Substitutions in a minibinder against a Niallia PRD domain-containing protein

The binder covered a mostly helical surface of a PRD domain-containing protein from Niallia, where exposed leucines and tyrosines lay among basic side chains, beside a loop bearing an aspartate.

Target sequence: MSETAIPFLSIISTFSNNKIYNREIQKDLIQLIPALEDYINVKLTSRKLVCKSFISHLTRLLERIYVNELIQGEQHCIDAGARIAFHKHHKNLQTIFHNIFPDKNLELTSYEIYLLVLYILRLKKELA

Starting binder, 63 residues: QLSSASAAAILQRLISSYLDGNTNFTRADKRAIRRLRKRYKGKTDELGIFMSDMLAEIEEEIQ

The binder's first helix lay against target Ile78, Asp79 and Leu121, while its third ran from target Arg60 and Arg64 across Leu115 and Leu118 to Arg122. All structures and outcomes were computed, and none was measured experimentally.

1. I49L weakened predicted binding. Both isoleucine and leucine only grazed target Arg60 from the third helix, so the contacts did not explain the loss.

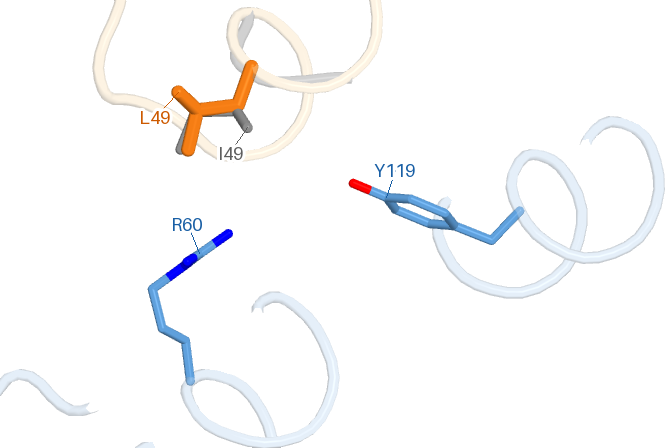
I49L beside target Arg60 and Tyr119, with the old side chain gray, the new one orange and target residues blue. Only one of the repeated predictions is pictured each time, with dashes for its possible hydrogen bonds; some don't hold up in repeat predictions, and the text doesn't count them.

2. D20Q with D53E raised predicted affinity, and this variant became the current lead. Neutral Gln20 removed a negative charge from beside target Asp79. On the third helix, Asp53 had hydrogen-bonded to target Ser53, whereas the longer Glu53 formed a salt bridge with target Arg122. Either electrostatic change could have supplied the gain.

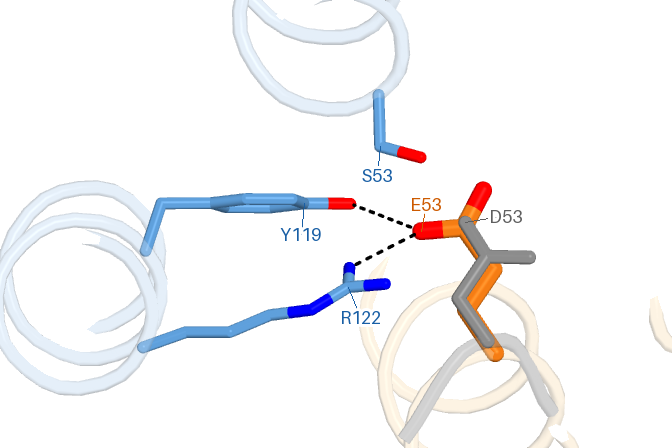
D53E with target Ser53, Tyr119 and Arg122.

3. Y18M with E57S made the modelled interaction much weaker. Met18 touched target Arg122 and Lys125 but lacked the tyrosine's hydrogen bond to Glu126, and Ser57 gave up the salt bridge to target Arg122. The binder shifted, and its Glu53 lost that arginine too. Neither substitution could be blamed individually.

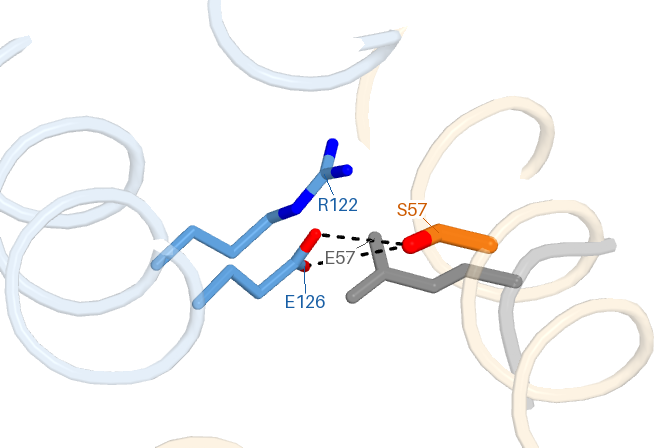
E57S with target Arg122 and Glu126.

4. S16R was inferior to the current lead by the score. Arginine might seem a natural partner for target Asp79, but it rested against that residue without forming a salt bridge or keeping the serine's hydrogen bond. It may have been too long for this spot against the loop.

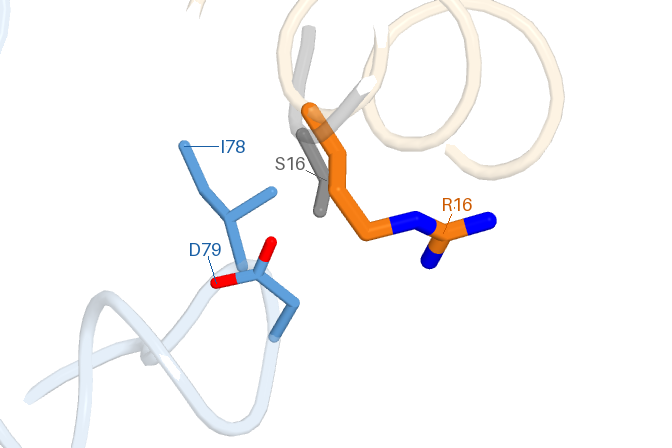
S16R with target Ile78 and Asp79.

5. F50W lowered predicted affinity sharply. Tryptophan kept the phenylalanine's contacts with target Leu118, Tyr119 and Arg122, reached Ile78 and hydrogen-bonded to the Leu118 backbone. However, binder Leu19 lost touch with target Arg122, suggesting that the larger ring disturbed the packing around it.

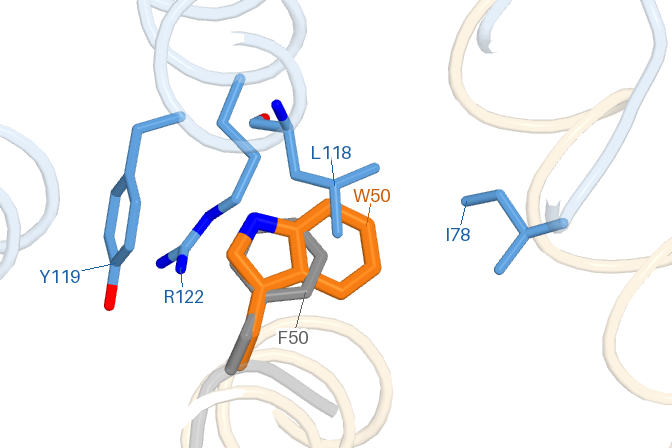
F50W with target Ile78, Leu118, Tyr119 and Arg122.

6. With M54N and E57P, the binder was predicted to bind far worse. Asn54 added a hydrogen bond to target Arg122, against which the methionine had lain, but the salt bridges from binder positions 53 and 57 to that arginine both disappeared. Proline, lacking a backbone amide hydrogen, may also have strained the third helix.

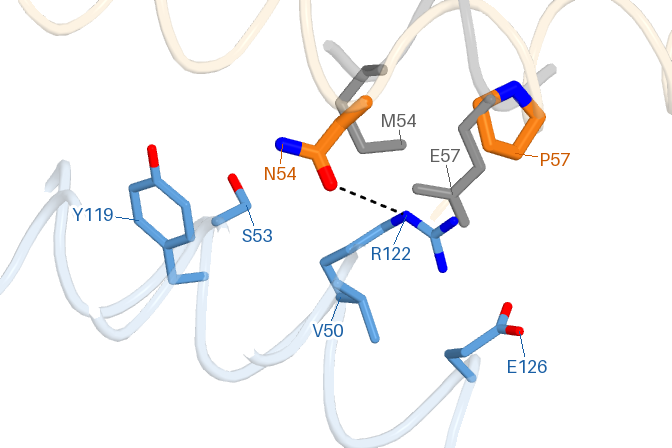
M54N and E57P with target Tyr119, Arg122 and Glu126.

7. Y18F with L19E was greatly inferior by the score. The variant could not be placed reliably, so its contacts were unknown. Phenylalanine lacked the hydroxyl that had engaged target Glu126, and glutamate put a charge where leucine had nestled against target Leu121 and Arg122. Either could have mattered.

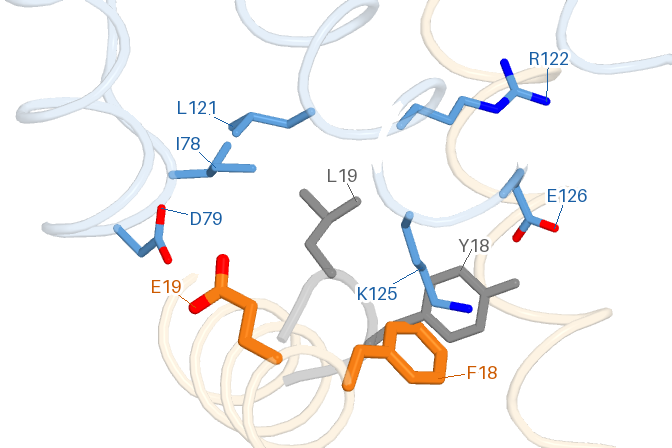
L19E and Y18F, overlaid on the earlier design's pose, with target Leu121, Arg122, Lys125 and Glu126.

8. Predicted binding was much weaker after Q20H and E46D. His20, like the glutamine, only brushed the target loop. Asp46 retained salt bridges to target Arg60 and Arg64 but lost the hydrogen bond to His57 and the contacts with Ile71 and Leu115. Shorter reach was a plausible cause, though this pair did not isolate it.

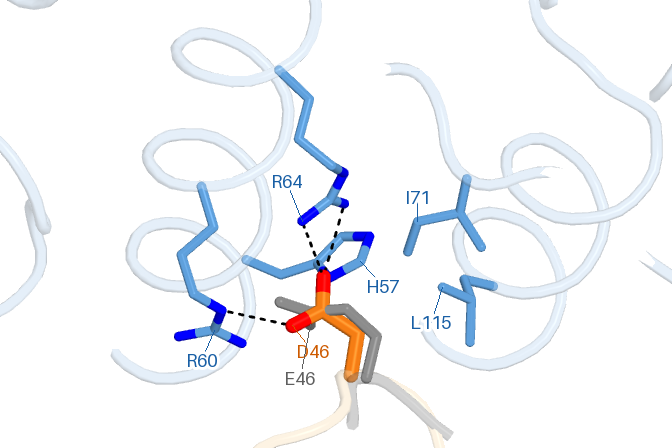
E46D with target His57, Arg60, Arg64, Ile71 and Leu115.

9. L47F with F50Y left the modelled interaction far weaker. Phe47 met target His76 and Leu118 instead of the leucine's partner, Leu115. Tyr50 kept the ring's contacts and, like tryptophan earlier, hydrogen-bonded to the backbone of target Leu118. Two enlarged side chains a turn apart may have crowded this hydrophobic patch.

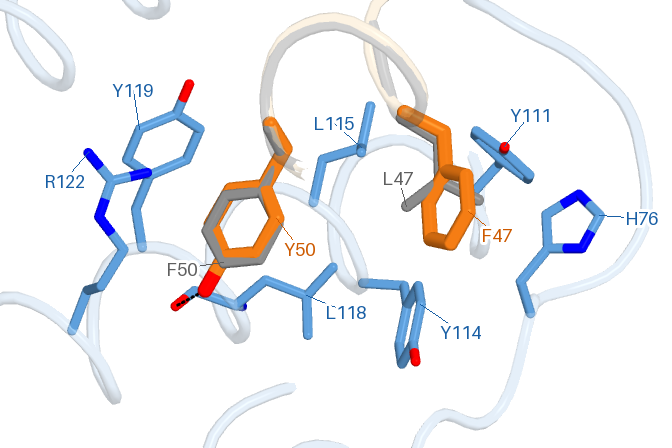
F50Y and L47F with target His76, Leu115, Leu118, Tyr119 and Arg122.

10. L19I with E57K brought a large fall in predicted affinity. No trustworthy binding arrangement emerged. Lysine reversed the charge that had paired with target Arg122, probably inviting repulsion, while isoleucine's branch near the backbone may have fitted target Leu121 less well than leucine did.

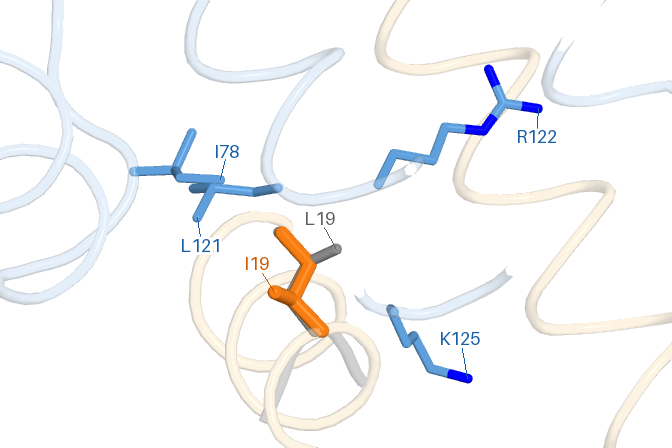
L19I, overlaid on the earlier design's pose, with target Leu121, Arg122 and Lys125.

11. The variant with I15F and I49L was predicted to bind much worse. Ile15 had scarcely reached target Ile78, whereas Phe15 pressed against Ile78, Leu118 and Leu121. Binder Leu19 and Met54 both lost target Arg122, perhaps displaced by the ring. Leu49 remained peripheral, but had been unfavorable alone and may have contributed.

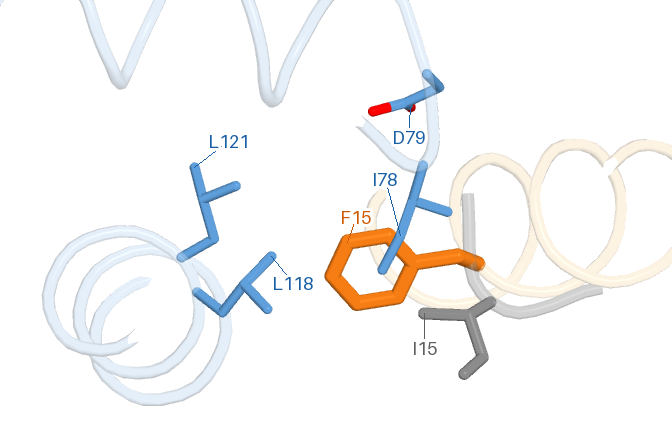
I15F with target Ile78, Leu118 and Leu121.

12. E46Y alone greatly weakened predicted binding. The variant's placement was too uncertain to read contacts from. A bulky, neutral ring could not reproduce the glutamate's salt bridges to target Arg60 and Arg64, which was the likely problem.

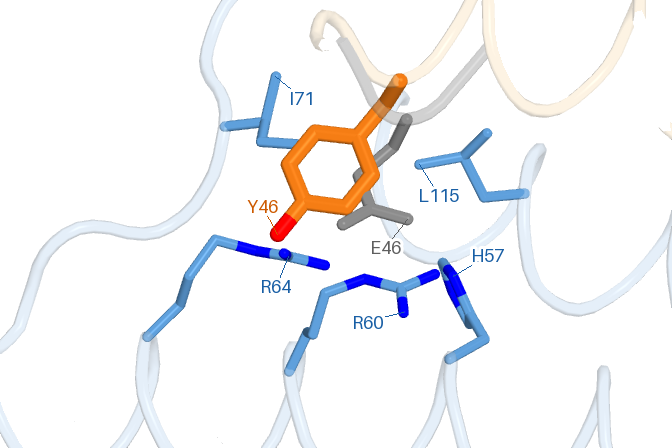
E46Y, overlaid on the earlier design's pose, with target His57, Arg60 and Arg64.

13. S16V strengthened the modelled interaction and joined D20Q and D53E in the current lead. Valine gave up the serine's hydrogen bond to target Asp79 but lay against Asp79, Gly81 and Ala82, while binder Arg13 gained a backbone-mediated hydrogen bond with Asp79. Taken with S16R, this suggested that a compact fit mattered more here than polarity.

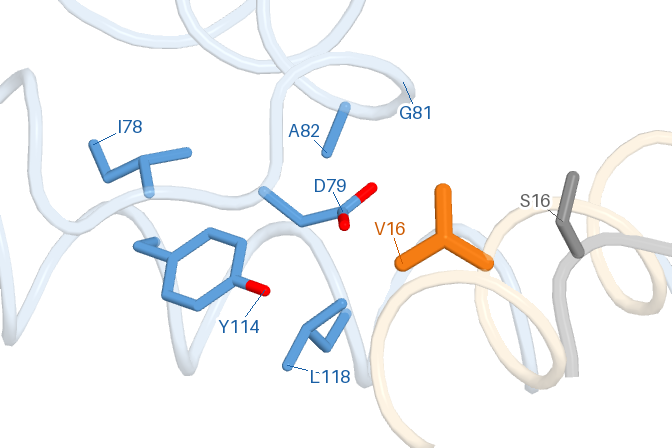
S16V with target Asp79, Gly81 and Ala82.

14. E46D, now by itself, lowered predicted affinity. Aspartate kept both salt bridges and the hydrogen bond to target His57, yet no longer reached Ile71 or Leu115. Binder Arg13 and Val16 also lost contacts with target Asp79, although new ones appeared elsewhere. Glutamate's extra methylene apparently supplied packing that charge alone could not replace.

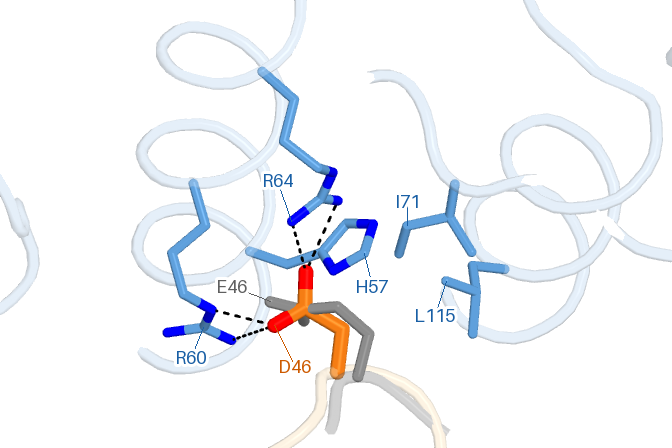
E46D with target His57, Arg60, Arg64, Ile71 and Leu115.

15. Q12N with E46D was far inferior to the current lead by the score. Asn12, on the first helix, preserved the glutamine's hydrogen bond to target Tyr114 and lay against that residue, while Asp46 again fell short of target Ile71 and Leu115. The loss exceeded that from E46D alone, implicating Q12N in this combination, perhaps because binder Val16 lost target Gly81.

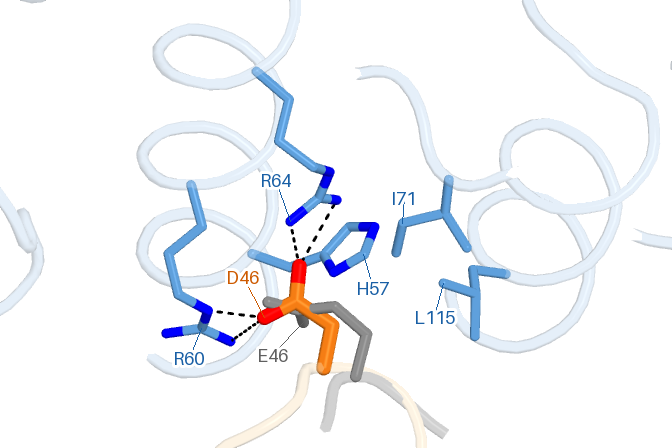
E46D with target His57, Arg60, Arg64, Ile71 and Leu115.

16. Predicted binding was weaker with T26S and E46D. Binder position 26 sat in a loop, making no persistent target contact as either threonine or serine. Asp46 once more missed target Ile71 and Leu115, and the outcome resembled that of E46D alone, suggesting that T26S mattered little.

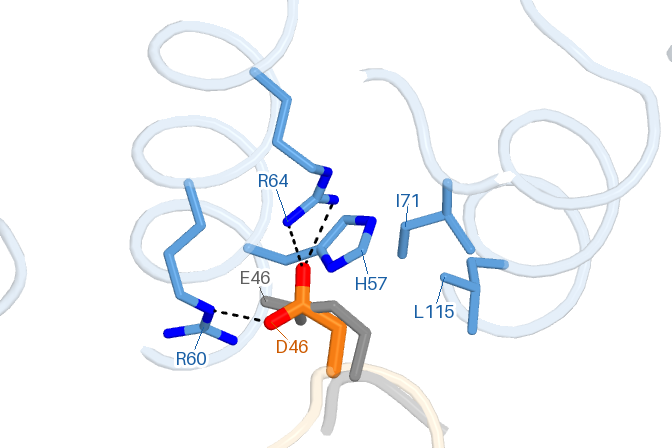
E46D with target His57, Arg60, Arg64, Ile71 and Leu115.

The best design came from trial 13 and carried S16V, D20Q and D53E. Its interface was modelled confidently, and its predicted binding was much stronger than that of the starting binder.

Final sequence: QLSSASAAAILQRLIVSYLQGNTNFTRADKRAIRRLRKRYKGKTDELGIFMSEMLAEIEEEIQ

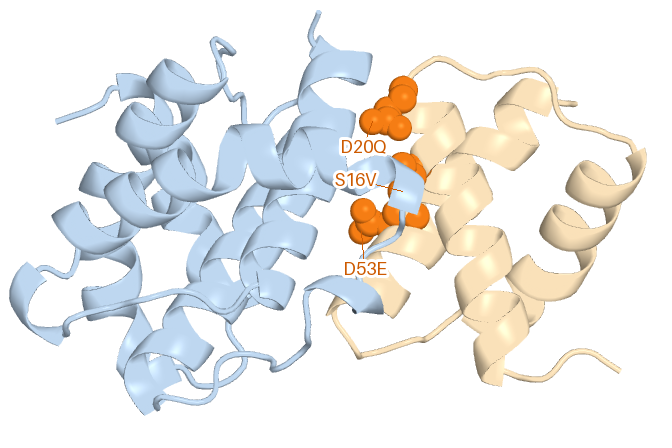
The final complex, with the target pale blue, the binder pale orange and the side chains changed by S16V, D20Q and D53E as orange spheres.

The predictions favored long acidic side chains facing the target's arginines. Binder Glu46 bridged Arg60 and Arg64 while reaching Ile71 and Leu115, and binder Glu53 and Glu57 shared Arg122. Between them, binder Phe50 suited the patch at target Leu118 and Tyr119, supported by binder Leu19, Leu47 and Met54, although those three were changed only in pairs. Against the target's Asp79 loop, the preference was for compact, hydrophobic Val16, accompanied by neutral Gln20, which finally hydrogen-bonded to the backbone of target Gly81.

The predictions argued against shortening or neutralizing binder Glu46, enlarging Phe50, or placing arginine at 16 or leucine at 49. Every pair that removed the acid at 57 also fared badly. Extra contacts from larger rings brought no predicted advantage, so side chains that fit the existing packing and preserved the salt bridges were the better choice.